Fitting an antibody to an HTH cro/C1-type domain

The surface this antibody covers is mostly helical, with a short loop linking two of the helices, and it mixes polar and charged side chains with leucines and tyrosines. It belongs to an HTH cro/C1-type domain-containing protein from Oscillospiraceae.

Target sequence: MKKEIRIPAYKRIWCKIRYYQQLNDITNETLAKYLNISVRTLSTYDKDAKNLTLGSIDGFLYNTGLSLEQLNTL

Starting antibody Fv: VH: EVQLVESGGGLVQPGGSLRLSCVASGFTFSISNMNWVRQAPGKGLEWLSYIISSGSSTYYADSVKGRFTISRDNAKNSMYLQMNSLRAEDTAVYYCVRRQIVLYPDEPPELSQSWGQGTLVTVSS VL: DIVMTQSPLSLPVTPGEPASISCRSSQSLTAVGINFLDWYLQKPGQSPQLLIYLASKRFSGVPDRFSGSGSGTDFTLKISRVEAEDVGVYYCMQSYDGRTFGQGTRLEIK

Predicted structure:
């Protein structure tokens, strides 16, 4: 039986966050503030975002004014 | 249509102060992050400063940190750059810049970027 | 600090011929497949304008003769057939860590 390969949800969301950042010219310092994490943690999440919390995602959505639906459809 | 208009440039002596303004129209200023960029005569571009939409967080290039202060007044659709302790190397055209995704119902997101026309600051004895 | 190096710094081109501008960064600008690299054009007497973002995507209204490519530390802007209106200074800009412009490439008609 052939298994379907999927991208973990936290990786998809992290990619959308970085995509939004690039499009809106948001600095790493501001992104880290929105997520309530350190700038160093951004590099950690670029390698593996498994510890990206819903709390951090909510902080990003609150500060950008995006809904989760809007973020996911980028 | 998006417009950004800088003003407040002029001639100032070294050690002096100057305040630049950027007045915005054609978009929702209060949710936009804003930037200052400068270009010395005959030289390239230099990113200077960034202010988030609420005004609660700001960032500065090392070349201006401690001397320049970015601020905004969302009720007036305006951003400001207070420049203190000016030096000859601060002579440049200063641009205000906006970059943001514009979201529409039932349509793909649209990237928007706008630059003002710039205001000249000359620091000379 | 990320250093951005453009080449050539001066690019004289015959109208109708292709042009290519290189931009190299001191460290990778790629995170999770996202390239934090833009290209700008500053025409004589004008403010800079965005041409390419995400290293390869054309901004709205930019003619399809402009294309961008690359990843990591090496990026290229190409103009397939140069026109007189393309004269100006081209800048790459990284936004991966801080914001740094390249030194510019002056494109001129010879």
């Amino acid at each position: 039986m052939k298994k379907e390969i999927r991208i973990p949800a936290y990786k998809r969301i992290w990619c959308k966050i970085r995509y939004y950042q690039q499009l809106n010219d948001i600095t790493n310092e501001t992104l880290a503030k929105y997520l309530n994490i350190s700038v160093r943690t951004l590099s950690t999440y670029d390698k593996d975002a498994k510890n990206l919390t819903l709390g951090s995602i909510d902080g990003f959505l609150y500060n950008t004014g995006l809904s989760l639906e809007q973020l996911n459809t980028l | 249509e998006v417009q950004l208009v800088e003003s407040g440039g002029g001639l100032v002596q070294p050690g002096g102060s100057l305040r630049l303004s950027c007045v915005a129209s054609g978009f929702t200023f209060s949710i936009s992050n804003m930037n200052w960029v400068r270009q010395a005569p005959g030289k390239g571009l230099e990113w200077l400063s960034y202010i988030i939409s609420s005004g609660s967080s700001t960032y500065y290039a090392d070349s201006v940190k401690g001397r320049f202060t970015i601020s905004r007044d969302n009720a007036k659709n305006s951003m400001y750059l207070q420049m203190n302790s000016l030096r000859a190397e601060d002579t440049a055209v200063y641009y205000c810049v906006r970059r943001q995704i514009v979201l529409y119902p039932d349509e793909p997101p649209e990237l928007s970027q706008s630059w003002g026309q710039g205001t000249l600051v000359t620091v000379s004895s | 600090d990320i250093v951005m190096t453009q080449s050539p710094l001066s690019l004289p081109v015959t109208p109708g011929e292709p042009a290519s501008i290189s931009c190299r960064s001191s460290q990778s600008l790629t995170a999770v497949g996202i390239n934090f690299l833009d290209w700008y054009l500053q025409k004589p007497g004008q403010s800079p304008q965005l041409l390419i973002y995400l290293a390869s995507k054309r901004f709205s209204g930019v003619p399809d003769r402009f294309s961008g490519s690359g990843s990591g530390t090496d990026f290229t802007l190409k103009i397939s057939r140069v026109e007189a209106e393309d004269v100006g200074v081209y800048y790459c800009m990284q936004s991966y860590d801080g914001r740094t412009f390249g030194q510019g490439t002056r494109l001129e008609i010879k």

All structures and binding outcomes here are computed predictions, not laboratory measurements. Antibody residues carry H: for the heavy chain or L: for the light chain, target residues have no prefix, and numbering is sequential along each chain. Every trial modifies the current lead, the best design so far, which is initially the starting Fv.

Problem: What does H:Q100Y, in CDR-H3, do?

Solution: The modelled interaction gets weaker. The glutamine only grazes N24, and with tyrosine the antibody cannot be placed reliably on the target. The larger ring may be hard to accommodate.

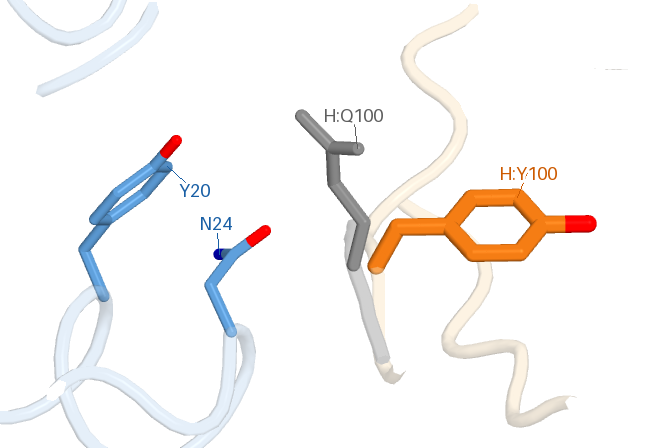
H:Q100Y near Y20 and N24, with the old side chain gray, the new one orange and target residues blue. These views use one predicted model apiece and draw its polar contacts as dashes; the discussion ignores those that don't recur across predictions.

Problem: How does L:F36L, in CDR-L1, fare?

Solution: The modelled interaction becomes much weaker. Phenylalanine rests against R18, Q21 and Q22. Leucine is also hydrophobic, though branched rather than flat, and the variant's placement is too uncertain to show what it touches.

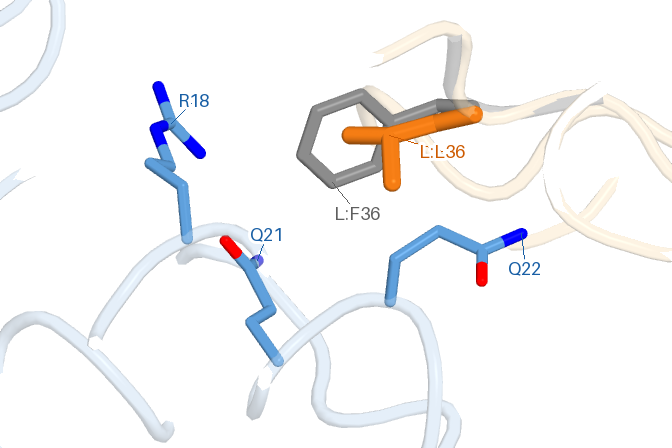
L:F36L laid onto the earlier design's pose, with R18, Q21 and Q22.

Problem: What follows from H:R99H, in CDR-H3?

Solution: Predicted binding weakens sharply. Arginine hydrogen-bonds to Q22 and to the backbone of Q22 and L23, while lying along L23, N24 and D25. Histidine, shorter and mostly neutral, probably cannot reproduce these bonds, and no dependable pose emerges.

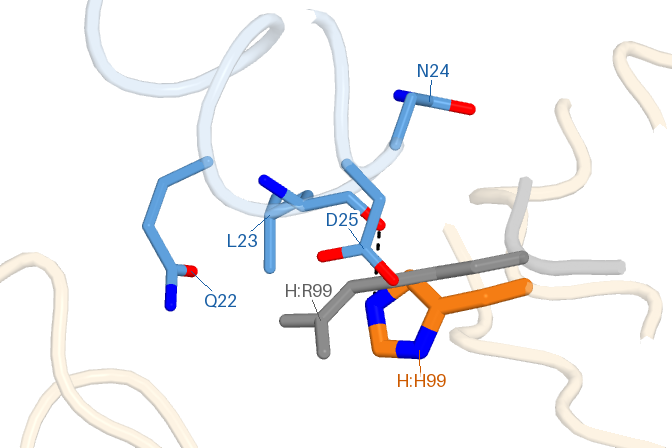
H:R99H with Q22, L23, N24 and D25.

Problem: What about H:R99G at the same position?

Solution: Again the modelled interaction is far weaker, and the pose is uncertain. Glycine has no side chain to offer the backbone of Q22 and L23, and it may also loosen the antibody loop.

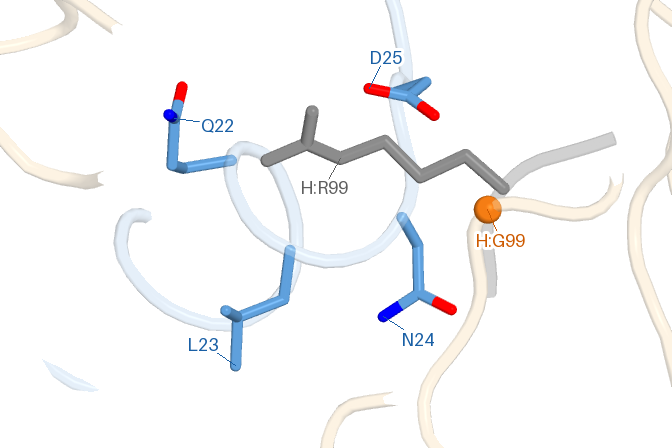
H:R99G beside target residues Q22 through D25.

Problem: How does L:F36W, in CDR-L1, compare with the current lead?

Solution: Its modelled interaction is much weaker. Tryptophan might crowd the spot where phenylalanine meets R18, Q21 and Q22, although there is no trustworthy pose to confirm this.

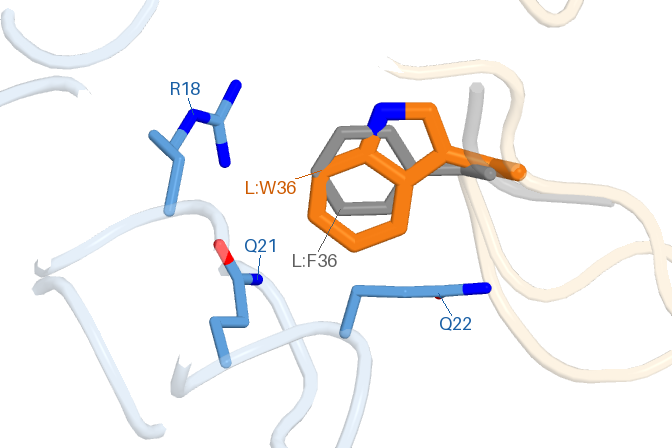
L:F36W with R18, Q21 and Q22.

Problem: What happens when H:L103S and H:L111W in CDR-H3 join L:Y96T in CDR-L3?

Solution: Predicted binding gets far weaker. In the current lead, H:L103 touches Q70, H:L111 touches L23, and the backbone of L:Y96 hydrogen-bonds to N28. The variant's contacts are unresolved, and no single replacement can be blamed.

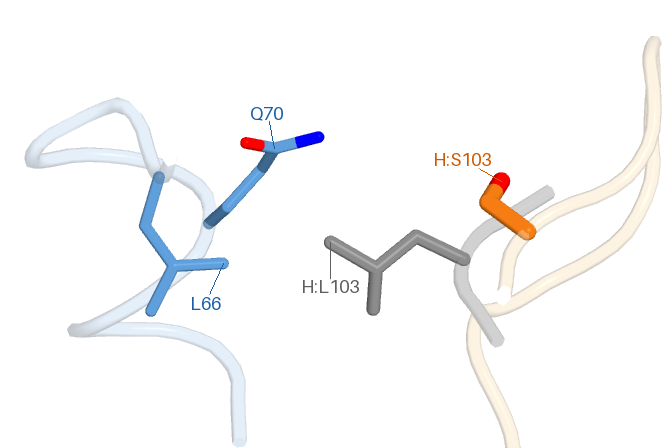
H:L103S laid onto the earlier design's pose, with L66 and Q70.

Problem: What is the effect of L:R99Y, in CDR-L3?

Solution: It greatly weakens the modelled interaction. This arginine forms a salt bridge with D25 and a hydrogen bond to its backbone. Tyrosine leaves the pose in doubt, plausibly because it offers the aspartate no positive charge.

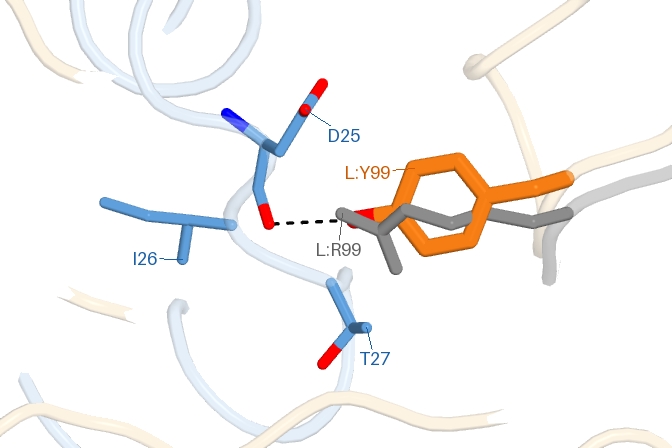
L:R99Y with D25, I26 and T27.

Problem: Back in CDR-H3, what does H:R99I do?

Solution: The modelled interaction is much weaker, with no reliable placement. Isoleucine supplies hydrophobic bulk but none of arginine's side-chain hydrogen bonds to Q22 and L23. Together with histidine and glycine, it suggests a need for a long, positively charged donor.

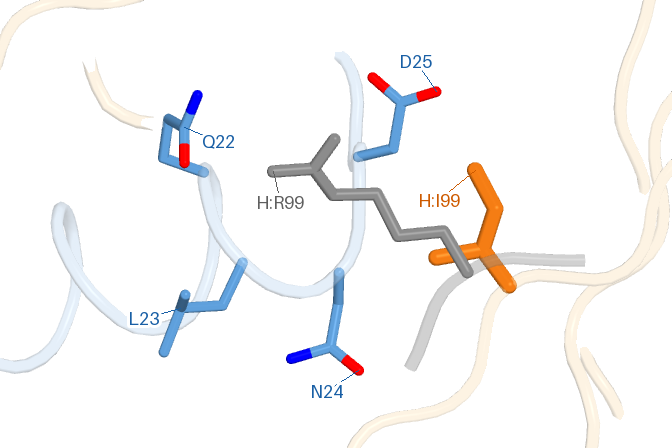
H:R99I with Q22, L23, N24 and D25.

Problem: How does the design respond to L:I34W, in CDR-L1?

Solution: Predicted binding weakens greatly. Isoleucine nestles among R18, Y19 and Q22. A double ring may be too large for that space, but its position cannot be established.

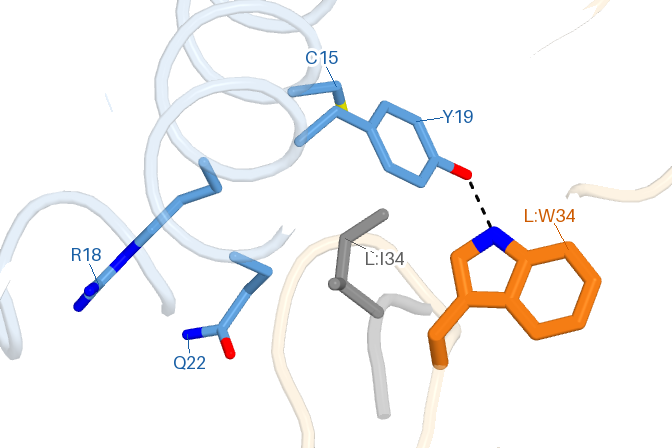
L:I34W with C15, R18, Y19 and Q22.

Problem: What comes of L:K57V, in CDR-L2?

Solution: The modelled interaction gets far weaker, and the pose becomes uncertain. Lysine only brushes Y19, so the contacts do not explain a loss this large.

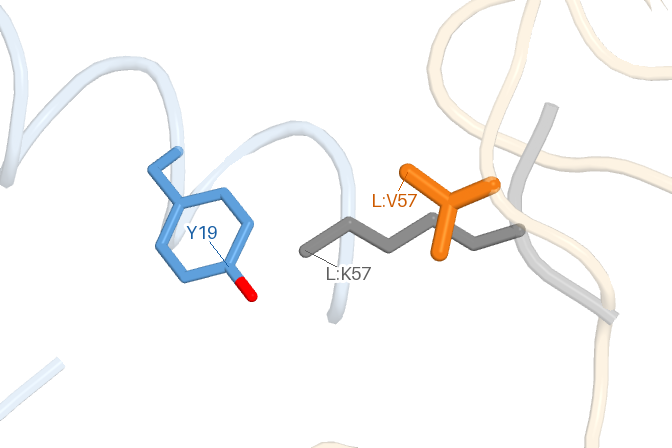
L:K57V beside Y19.

Problem: What does L:F36A, in CDR-L1, do?

Solution: The modelled interaction is essentially unchanged, and the current lead stays. Alanine gives up the ring's contacts with R18 and Q21 and just skims Q22, while H:R99 and H:I101 lose their packing against N24. The ring thus appears dispensable. Leucine and tryptophan may introduce awkward shapes that a small side chain avoids.

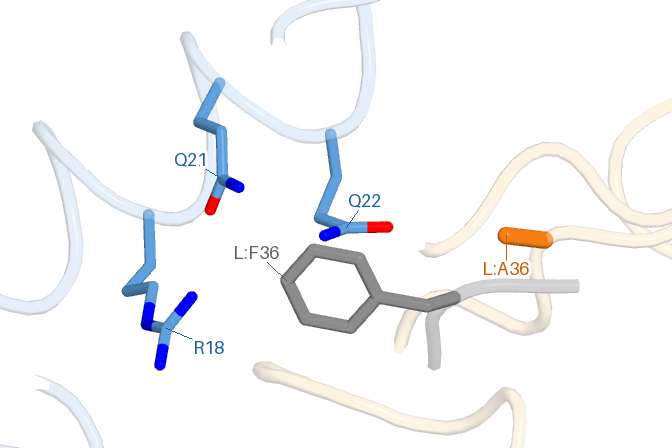
L:F36A with R18, Q21 and Q22.

Problem: How do H:S56D in CDR-H2, H:Q100Y in CDR-H3 and L:D97L in CDR-L3 fare together?

Solution: The modelled interaction is weaker. Beforehand, the backbone of H:S56 hydrogen-bonds to K33, H:Q100 grazes N24, and L:D97 sits near the likewise negative E29. Leucine should remove that repulsion, but the variant has no clear pose. H:Q100Y alone gives a similar outcome, so the effects of the other two remain unknown.

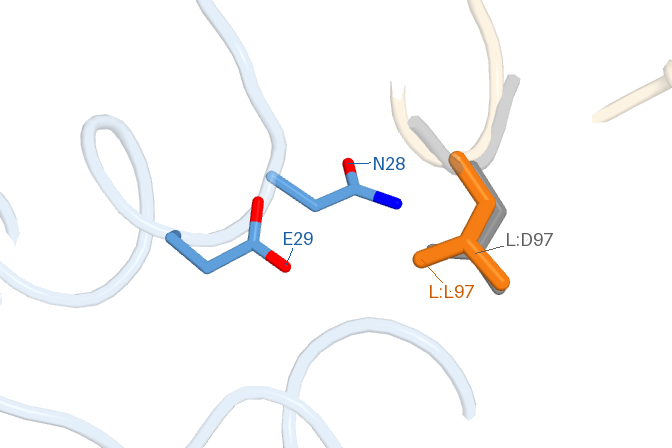
L:D97L with N28 and E29.

Problem: What happens with L:A31L, in CDR-L1?

Solution: Predicted binding becomes much weaker. Alanine makes only glancing contact with R18 and D46. Leucine may lack room, but without a dependable pose the cause stays open.

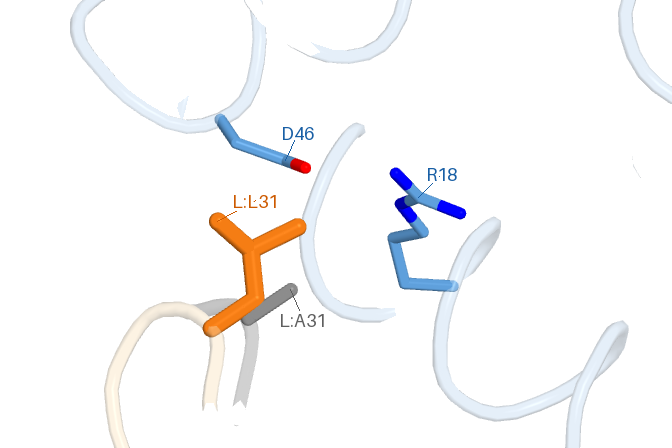
L:A31L laid onto the earlier design's pose, with R18 and D46.

Problem: What happens when H:R99K and H:I101L in CDR-H3 join L:Y96W in CDR-L3?

Solution: The modelled interaction gets stronger, and this design becomes the current lead, carrying all three replacements forward. H:K99 keeps the hydrogen bond to the Q22 backbone and the contacts with L23 and D25, but drops arginine's other interactions. H:L101 still touches L23 and bonds to N24 through its own backbone, though it no longer leans on Y20 or N24. H:P109 loses contact with L74.

L:W96 retains the backbone hydrogen bond to N28 and adds contact with R18, a natural partner for a broad aromatic ring. That may contribute, as may lysine's retention of length and charge, but no variant separates the three effects.

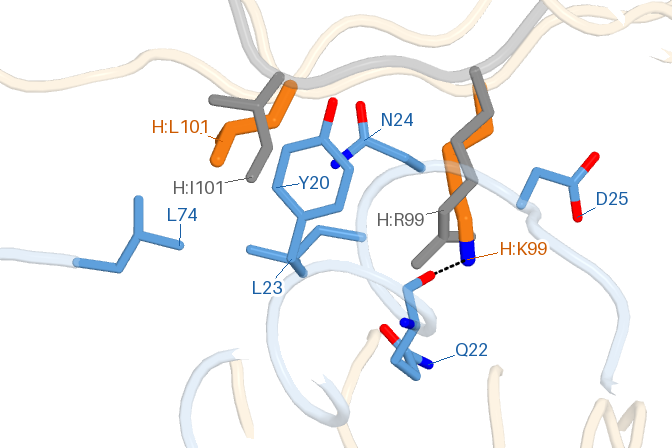
H:R99K and H:I101L with Y20, Q22, L23, N24, D25 and L74.

Problem: What follows from combining H:S56N in CDR-H2, L:L37Y in CDR-L1 and L:R99N in CDR-L3?

Solution: The modelled interaction is far weaker, so the current lead stands. H:N56 loses serine's faint contact with K33, L:Y37 brushes Q22 just as leucine does, and L:N99 merely grazes D25 where arginine forms a salt bridge. Elsewhere, H:L101 gains contact with Y20 and H:P109 with L74, while H:K99 loses L23. The missing salt bridge is a likely cause, given L:R99Y, although this trial does not isolate it.

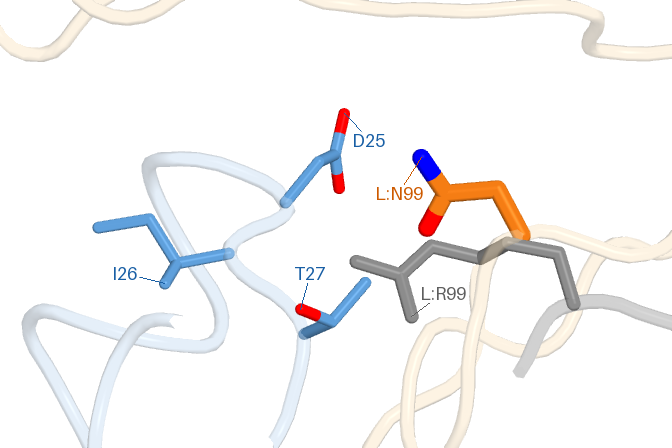
L:R99N with D25, I26 and T27.

Problem: What does H:I52D, in CDR-H2, do?

Solution: The modelled interaction becomes much stronger, making this the current lead. Isoleucine only skims T30 and Y34, whereas aspartate settles against T30 and hydrogen-bonds to Y34. Nearby, H:Y50 trades a hydrogen bond with T30 for one with the D25 backbone. A carboxylate probably suits this hydroxyl-bearing patch better than a hydrocarbon does.

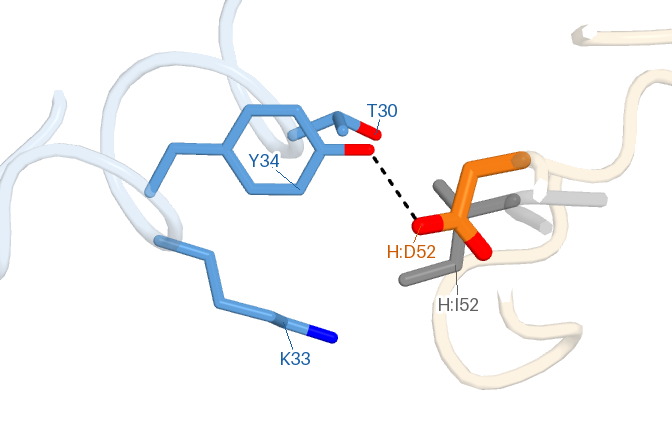
H:I52D with T30, K33 and Y34.

The best design overall carries H:I52D, H:R99K, H:I101L and L:Y96W. Its interface is predicted with confidence, and its modelled interaction is far stronger than that of the starting Fv.

Final design: VH: EVQLVESGGGLVQPGGSLRLSCVASGFTFSISNMNWVRQAPGKGLEWLSYIDSSGSSTYYADSVKGRFTISRDNAKNSMYLQMNSLRAEDTAVYYCVRKQLVLYPDEPPELSQSWGQGTLVTVSS VL: DIVMTQSPLSLPVTPGEPASISCRSSQSLTAVGINFLDWYLQKPGQSPQLLIYLASKRFSGVPDRFSGSGSGTDFTLKISRVEAEDVGVYYCMQSWDGRTFGQGTRLEIK

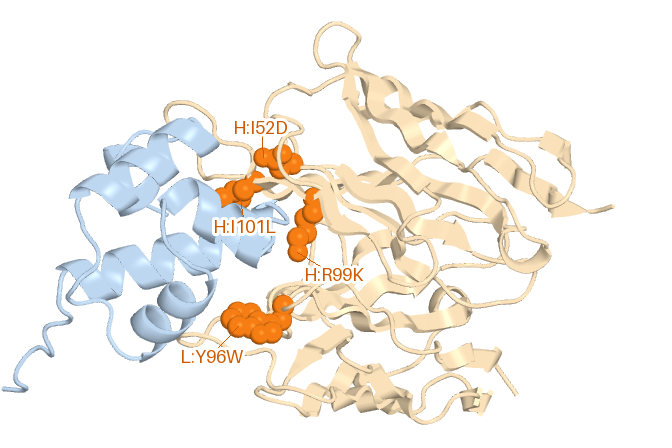
The whole final complex, with the target pale blue, the antibody pale orange and side chains that differ from the start as orange spheres.

The predictions favor a binder that meets the stretch from Q22 to D25 with long, positive side chains: lysine or arginine at H:99 for the Q22 backbone, and arginine at L:99 for D25. Around them, H:N33, H:N35, H:Y50 and L:D38 supply hydrogen bonds, while H:L101, H:L111, L:Y53 and L:L54 give L23 a hydrophobic surround.

On the flanks, they favor a small hydrogen-bond acceptor facing T30 and Y34, with aspartate at H:52 giving the clearest individual gain. R18 is met by nonpolar groups, including L:A31, L:V32, L:I34 and L:W96, though the tryptophan is supported only as part of a combination.

They disfavor short or uncharged side chains at H:99 and L:99, extra bulk at L:31, L:34 and H:100, and valine at L:57. At L:36, phenylalanine or alanine is tolerated, while leucine and tryptophan are best avoided.